Client: The target is a Plasmodium RESA N-terminal domain-containing protein from unclassified Bacteroidota, possibly just one domain of it.

Target sequence: MKIRTDIEIQEKINDNILNKNKYVEWLCQNKTEKQMEKLLHNLEKMYKFAVQKKTTNHIQLINLWKDQVNTALKNYSNYKHLYTIIKKFNKNKKITSFERMIVNNNHDWFYNRIYDLAEEEIKIVEG

Starting nanobody, numbered sequentially along the chain: DVQLVESGGGLVQPGGSLRLSCAASESLENLFLMAWYRQGPGEQRELVAVIIGDGRTKYADSVKGRFTISRDNAKNMVYLLMSNLRPEDTAVYYCNRGRNGPWGQGTQVTVSS

The predicted pose of the binder on its target:
Amino acid sequence: MKIRTDIEIQEKINDNILNKNKYVEWLCQNKTEKQMEKLLHNLEKMYKFAVQKKTTNHIQLINLWKDQVNTALKNYSNYKHLYTIIKKFNKNKKITSFERMIVNNNHDWFYNRIYDLAEEEIKIVEG
Amino acid sequence: DVQLVESGGGLVQPGGSLRLSCAASESLENLFLMAWYRQGPGEQRELVAVIIGDGRTKYADSVKGRFTISRDNAKNMVYLLMSNLRPEDTAVYYCNRGRNGPWGQGTQVTVSS
Repeated sequence: MKIRTDIEIQEKINDNILNKNKYVEWLCQNKTEKQMEKLLHNLEKMYKFAVQKKTTNHIQLINLWKDQVNTALKNYSNYKHLYTIIKKFNKNKKITSFERMIVNNNHDWFYNRIYDLAEEEIKIVEG
Repeated sequence: DVQLVESGGGLVQPGGSLRLSCAASESLENLFLMAWYRQGPGEQRELVAVIIGDGRTKYADSVKGRFTISRDNAKNMVYLLMSNLRPEDTAVYYCNRGRNGPWGQGTQVTVSS
């Protein structure tokens, strides 16, 4: 973990603000709950060190990372189910009544994801 | 697996209209995306129109303003209304749930003088 300059830290802060939902989604797709809990523990240690050193930009970046991991942990079950539903759809598989309930409860997120997939298909055909 | 059957193709004159139908074996509420594709002689299959479960639609630039995709949940049908048809619209038309699903036989549309 190498944070070299104030400029690099500010760039990471800006990126994490702009792409918060993308990073939360990545965590849910690529990390287990136990891995995210361990990551949160390590981020808390880094937070305490940054506060002791009074490094304001480091504190801000670490808080953004903690917020992303906490959000991913709170939504882990829903994101995992939604990702599984998208995979089943892409394989032409039927979904269950339970899976449909999860889609309905996450309606806007799910259909925005489906819309992105449809846009990718159109770009491929048009090229 | 979900089954999709295309129908409604035929021979039409340039400038004419034709409505294609796609019958689904499952409720459209469970079909998050439905699409029409077409394949002309010696060409690769291309995406024509998409309708998403929330009602949004997308079209290939070559058909915008002339084609309309729609659905009827009560009949489990997806439609493609083709207007102002051109000879270059001649193709076999397929409906599908994505680019890699199983393909039906399709329905032939021929636009000729």

Consultant: All structures and binding outcomes here are computed, and none has been checked by experiment.

Client: What does N30H+L33F+R99V do to the starting nanobody?

Consultant: Predicted affinity falls, and no reliable pose emerges. In the starting binder, CDR1 residues N30 and L33 touch a hydrophobic target patch, N30 at I95 and L33 at F89, I114 and A118, while R99 in CDR3 lies against target E121. A ring at 33 may crowd that patch, but the three swaps cannot be separated.

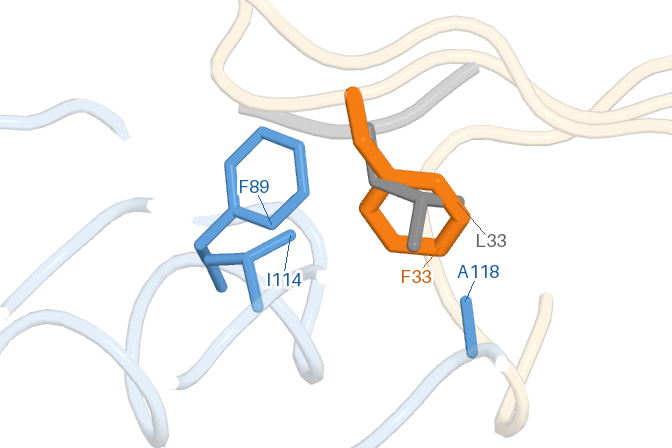
L33F beside target F89, I114 and A118, with the old side chain gray, the new one orange and target residues blue. The close-ups each come from a single predicted structure, whose polar contacts are dashed; a bond that most other predictions lack is treated as absent in the text.

Client: And N30D+R56I+R99F?

Consultant: This also ranks lower than the start, with no dependable pose. R56 in CDR2 hydrogen-bonds to target N112 and the backbone of Y111, which an isoleucine side chain cannot do. R99F also removes a positive charge beside target E121. Either loss could matter.

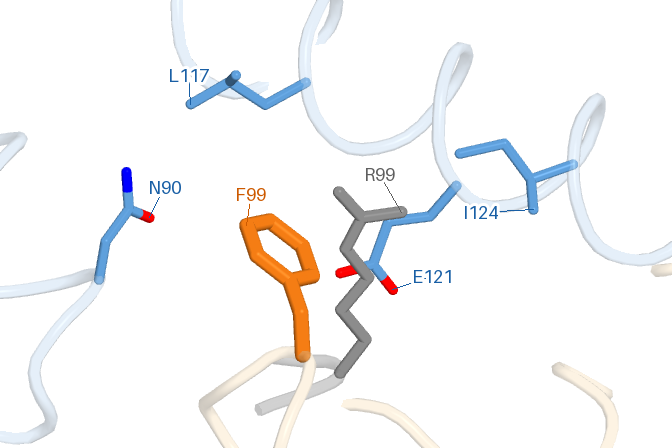
R99F laid onto the earlier pose, near target N90, L117, E121 and I124.

Client: What about G101M alone, in CDR3?

Consultant: It is expected to enhance affinity and becomes the running best. Glycine made no steady contact, whereas methionine rests against N92 in a target loop. The added packing, or a less flexible CDR3, may outweigh the contacts lost by binder L47 and R99 with target E121, and by binder R97 with N92.

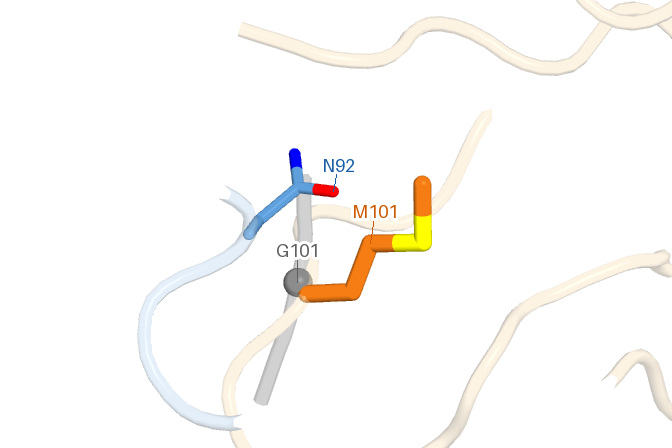
G101M beside target N92.

Client: With M101 in place, how does F32V+I52E+N100Q fare?

Consultant: Predicted affinity is about unchanged, so the running best stays. The pose shifts. Binder V32 keeps target F89, I95, F110 and Y111 and adds a backbone hydrogen bond to Y111, but loses I85, V103 and I114. E52 in CDR2 trades some hydrophobic packing for hydrogen bonds to target H107 and Y115, and Q100 bonds to the backbone of target N90. The polar gains seem to balance the lost packing.

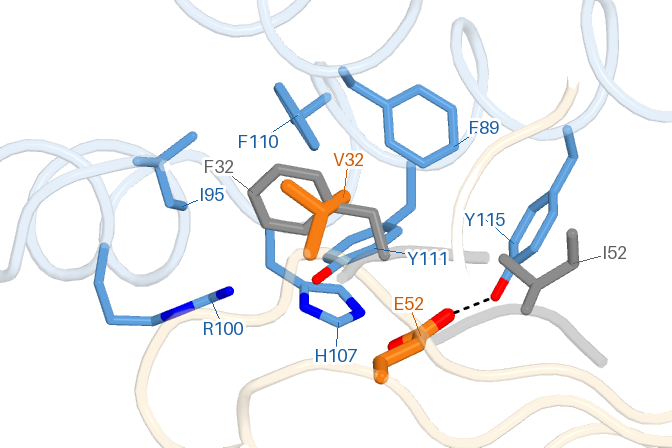
F32V and I52E among target F89, I95, R100, H107, F110, Y111 and Y115.

Client: How about E26S+E29I+I52V?

Consultant: It ranks lower. Binder V52 still touches target Y111, I114 and Y115, but S26 loses the contact with target K94, and I29 has only a backbone hydrogen bond to target R100 where E29 made a salt bridge. Stripping acids from beside these basic residues is a plausible cost.

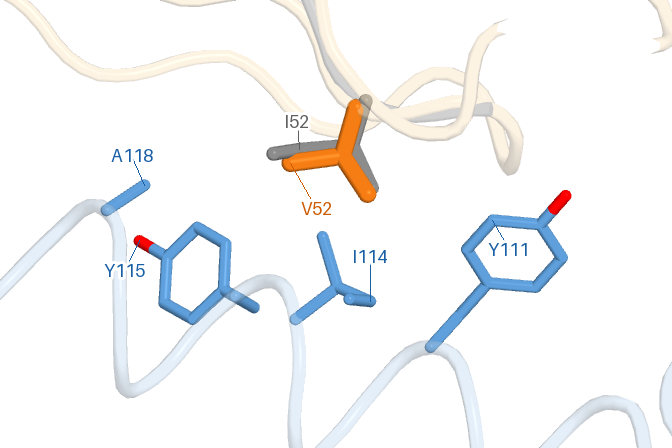
I52V beside target Y111, I114, Y115 and A118.

Client: And I52V+G53F+G98D?

Consultant: Predicted affinity falls sharply, leaving no trustworthy pose. Binder G53 only grazes target Y111, and G98 grazes target E121. The previous variant held a pose with V52, which casts suspicion on the glycine swaps: a ring may not fit at 53, and aspartate at 98 would approach a like charge.

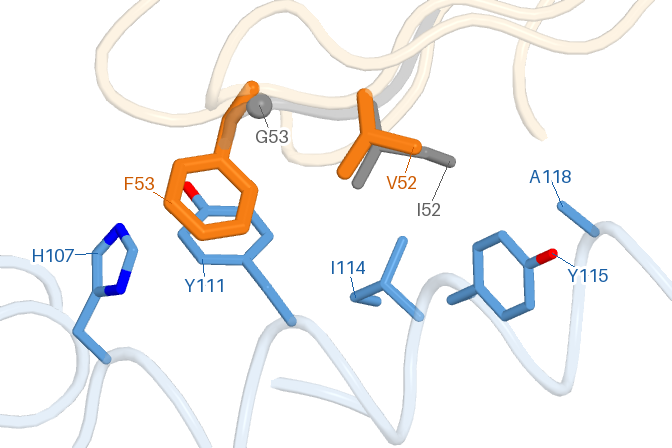
I52V and G53F laid onto the earlier pose, near target H107, Y111, I114, Y115 and A118.

Client: What happens with N30F+L33R+M101G?

Consultant: It is expected to reduce affinity. Binder R33 gains a salt bridge to target E121, but F30 merely leans on target R100, losing asparagine's hydrogen bond to it and the contact with I95. Returning to G101 gives up most of the packing on target N92. The new salt bridge apparently cannot make up for these losses.

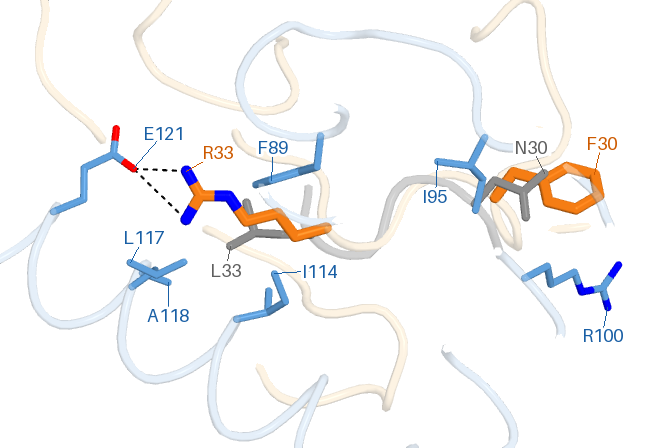
L33R and N30F among target F89, I95, R100, I114, L117, A118 and E121.

Client: Suppose M101 stays, with N30F+L33R+D54K?

Consultant: That ranks far lower, with no credible pose. Binder D54 lay against target Y111, and lysine reverses its charge. The two CDR1 swaps still allowed a pose in the previous variant, so D54K is a suspect, though position 101 differs too.

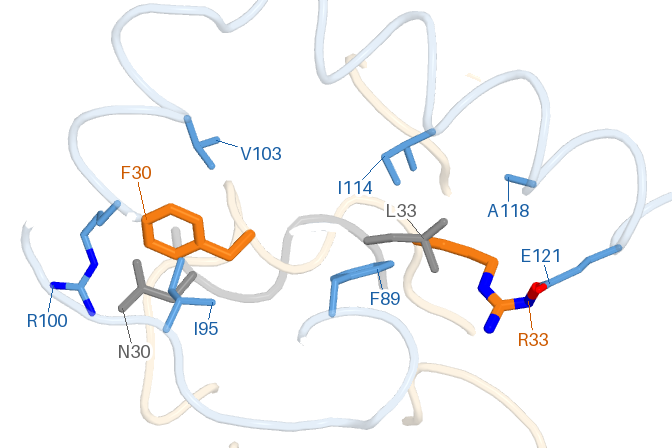
N30F and L33R near target F89, I95, R100, V103, I114, A118 and E121.

Client: And E29L+D54K+R99P?

Consultant: Predicted affinity drops steeply, again without a settled pose. Leucine cannot keep E29's salt bridge to target R100, and the charge at 54 is reversed once more. Proline replaces an arginine resting on target L117 and restricts the CDR3 backbone. Any of these could contribute.

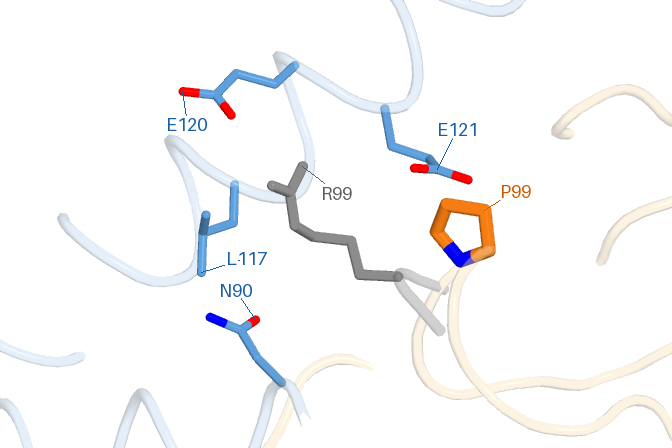
R99P laid onto the earlier pose, near target N90, L117, E120 and E121.

Client: What does I52E do by itself?

Consultant: It ranks lower. The glutamate hydrogen-bonds to target H107 and Y115, but gives up I114. As the pose shifts, binder F32 loses packing on target V103 and Y111, and E26 leaves target K94. The pose that suits E52 may be awkward for the bulky F32.

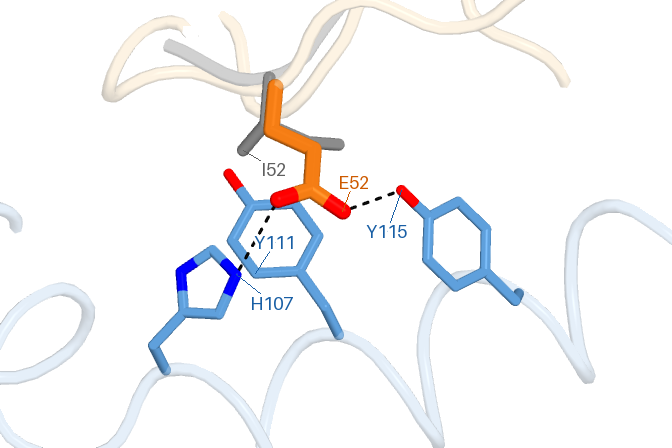
I52E with target H107, Y111 and Y115, the old binder laid onto the new pose.

Client: And F32V by itself?

Consultant: It is expected to reduce affinity greatly, and no reliable pose remains. Binder F32 reaches into a hydrophobic cluster of target I85, F89, I95, V103, F110, Y111 and I114. With isoleucine still at 52, valine is probably too small to anchor the binder there.

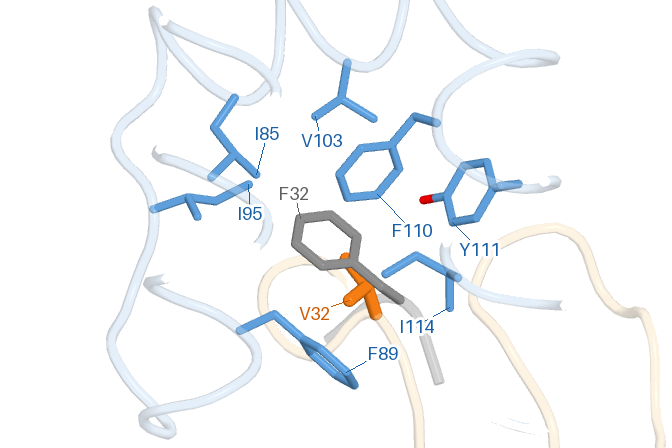
F32V among target I85, F89, I95, V103, F110, Y111 and I114.

Client: How does L31T+I52L+G53D compare?

Consultant: It ranks far lower and has no convincing pose. Binder L31 and G53 only brush target F89 and Y111 respectively, so their contacts explain little. Leucine may fit target Y111, I114 and Y115 less well than I52, or replacing the glycine may distort CDR2.

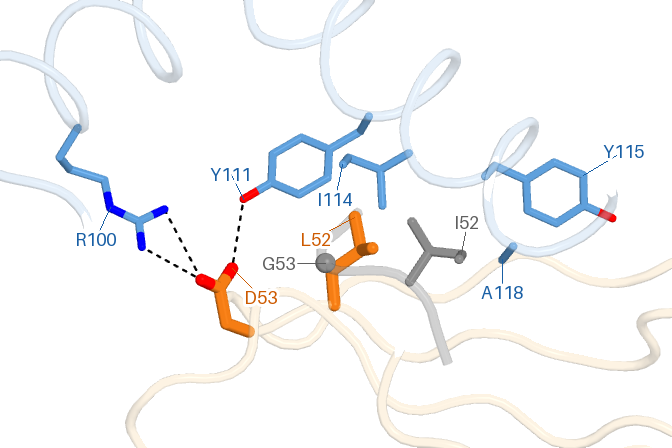
I52L and G53D near target R100, Y111, I114, Y115 and A118.

Client: What about F32V+V50S+I52E?

Consultant: Predicted affinity rises, making this the running best. In a shifted pose, binder V32 packs on target F89, I95, F110, Y111 and I114, with a backbone hydrogen bond to Y111. S50 in CDR2 leaves valine's contact with target I122 to hydrogen-bond to Y115, while E52 bonds to Y115 and H107. Binder L33 and L47 also settle against Y115.

F32V and I52E each ranked lower alone, so they appear to depend on each other: the smaller residue may permit the pose that glutamate favors. S50 plausibly reinforces it, although that swap is not isolated.

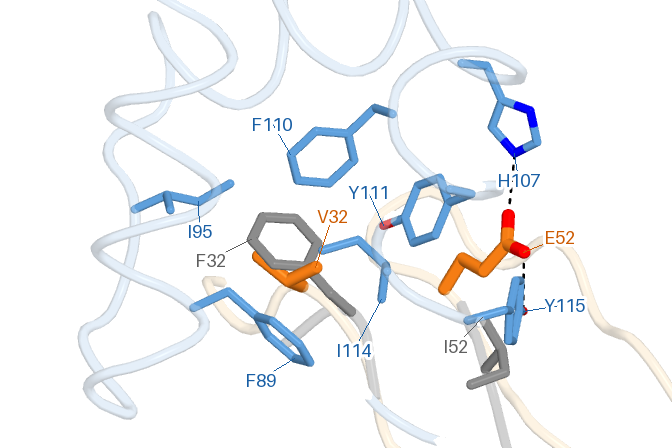
F32V and I52E among target F89, I95, H107, F110, Y111, I114 and Y115.

Client: From that design, what does S50E+R56K+R99N do?

Consultant: Predicted affinity falls a long way, with no dependable pose. Binder R99 now packs on target F89, N90 and L117 and forms salt bridges with E120 and E121, which the short, neutral asparagine cannot reproduce. E50 puts another acid near E52, and K56 may not keep arginine's hydrogen bond to target H107.

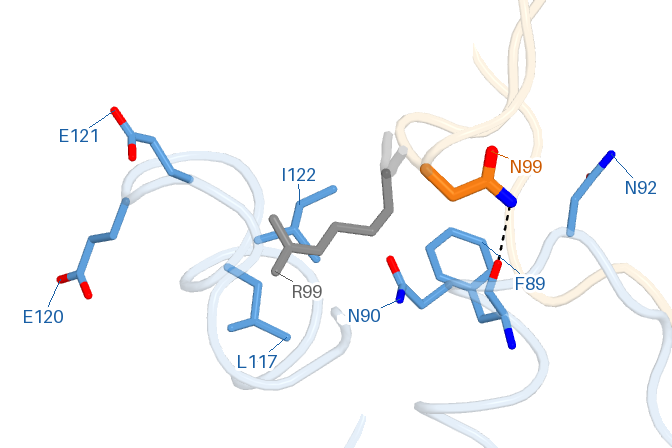
R99N near target F89, N90, N92, L117, E120, E121 and I122.

Client: And S27K+R97T+N100Q?

Consultant: It is expected to enhance affinity and takes over as the running best. Binder T97 hydrogen-bonds to target N92, whose backbone R97 used to engage. K27 makes no steady contact, and Q100 loses asparagine's hydrogen bonds to target N90, N92 and E121. The gain may lie at the binder's N-terminus, where D1 forms a salt bridge with target K93 and V2 makes backbone hydrogen bonds with N92. No single swap can take the credit.

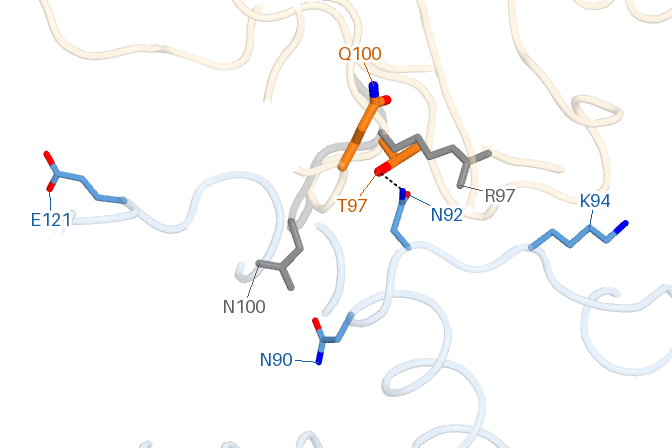
R97T and N100Q near target N90, N92, K94 and E121.

Client: Carrying those forward, how does E29L+N30F+R99P do?

Consultant: It ranks far lower, and the pose becomes uncertain. Binder E29 rests against target R100, and N30 hydrogen-bonds to it, so two hydrophobic replacements remove its polar partners. Proline also cannot supply R99's salt bridge to target E120 or its hydrogen bonds to N90 and the L117 backbone.

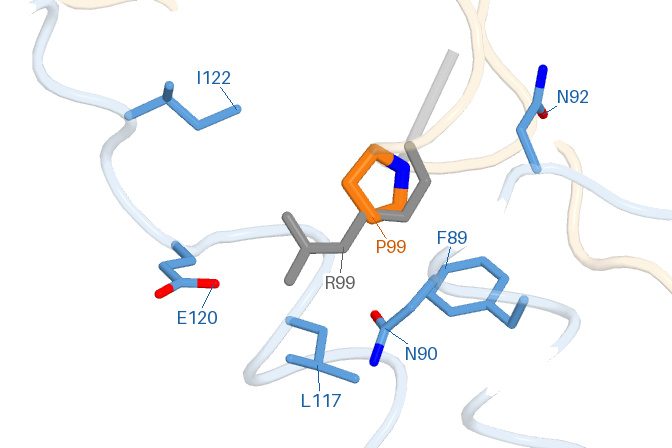
R99P laid onto the earlier pose, near target F89, N90, N92, L117, E120 and I122.

Client: What about N30Y+S50L+Q100Y?

Consultant: Predicted affinity falls heavily, and the pose shifts. Binder Y30 keeps the backbone pairing with target I95 and touches K94, but loses the hydrogen bond to R100. L50 still packs on target Y115 without serine's hydrogen bond. Y100 gains contacts with target N30 and N90, yet the extra bulk seems a poor exchange for those polar links.

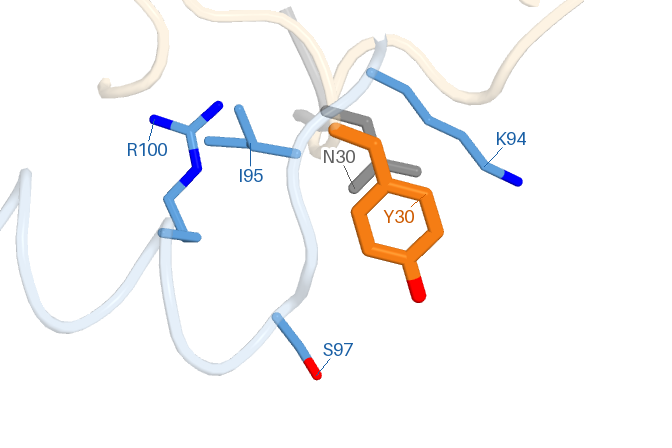
N30Y near target K94, I95, S97 and R100.

Client: And V32I+S50A+R99L?

Consultant: It is expected to reduce affinity substantially. Binder I32 keeps valine's contacts and adds target I85, so it shows no obvious fault. However, A50 loses the hydrogen bond to target Y115, and L99 packs broadly but loses the salt bridge to target E120. Binder V2 also lets go of target N92. More hydrophobic contact does not appear to replace these interactions.

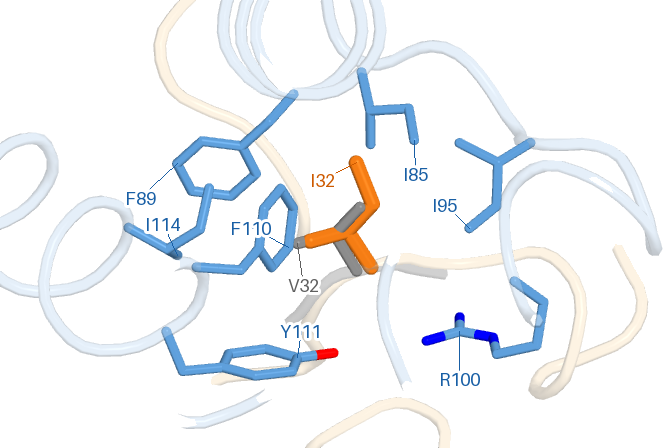
V32I among target I85, F89, I95, R100, F110, Y111 and I114.

Client: How does N30S+D54L+R99S fare?

Consultant: It ranks much lower. Binder L54 gains packing on target N104 and H107, but S30 loses the hydrogen bond to target R100. S99 still touches target F89 and N90, without reaching L117 or E120. Serine is probably too short at both positions.

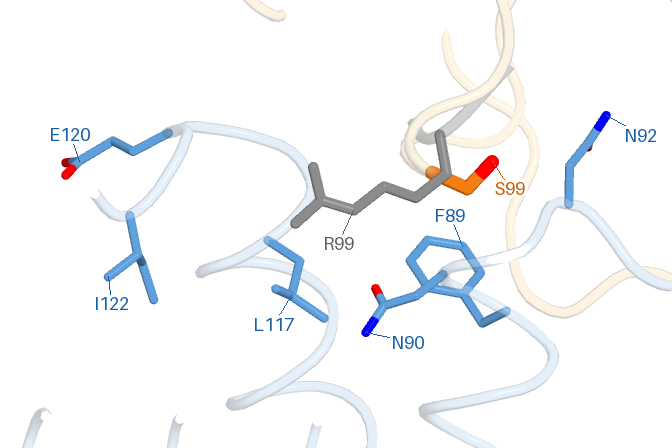
R99S near target F89, N90, N92, L117, E120 and I122.

Client: Which design is best overall?

Consultant: The one combining G101M, F32V+V50S+I52E and S27K+R97T+N100Q. It ranks far higher than the start, with a moderately confident predicted interface.

Final sequence: DVQLVESGGGLVQPGGSLRLSCAASEKLENLVLMAWYRQGPGEQRELVASIEGDGRTKYADSVKGRFTISRDNAKNMVYLLMSNLRPEDTAVYYCNTGRQMPWGQGTQVTVSS

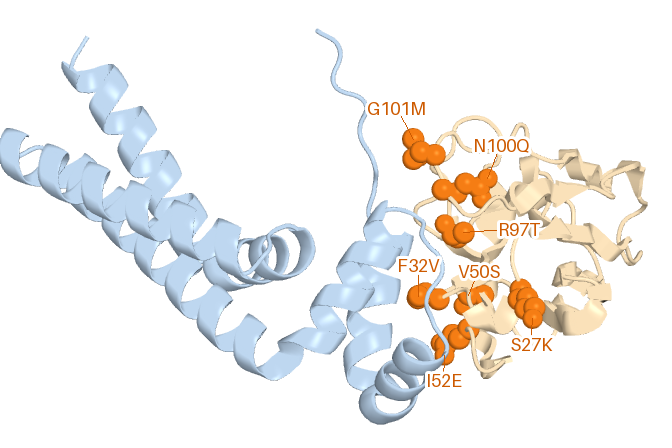
The final complex, with the target pale blue, the binder pale orange and side chains that differ from the start as orange spheres.

Client: So what does this target want from a binder?

Consultant: The predictions favor a hydrophobic center surrounded by well-placed polar groups. Binder position 32 needs a nonpolar side chain against target F89, I95, F110, Y111 and I114, with L33 alongside. Its size depends on CDR2: phenylalanine suits I52, while valine suits E52 with S50. Those two polar residues hydrogen-bond to target Y115, and E52 and R56 engage target H107.

Around that center, the predictions favor acids at binder 26 and 29 near target K94 and R100, and asparagine at 30 to bond to R100. A long, positive arginine at 99 reaches target N90, L117 and E120. Binder D1, V2 and T97 hold the target loop from N92 to K94. M101 helped when introduced, though it has no clear contact in the final pose.

They disfavor making F32V or I52E alone. Every variant that replaced binder N30, G53, D54 or R99 also ranked lower, as did those giving up S50's hydroxyl, although these swaps always came with others. Above all, the predictions argue against trading a hydrogen bond or salt bridge at the rim for extra hydrophobic bulk.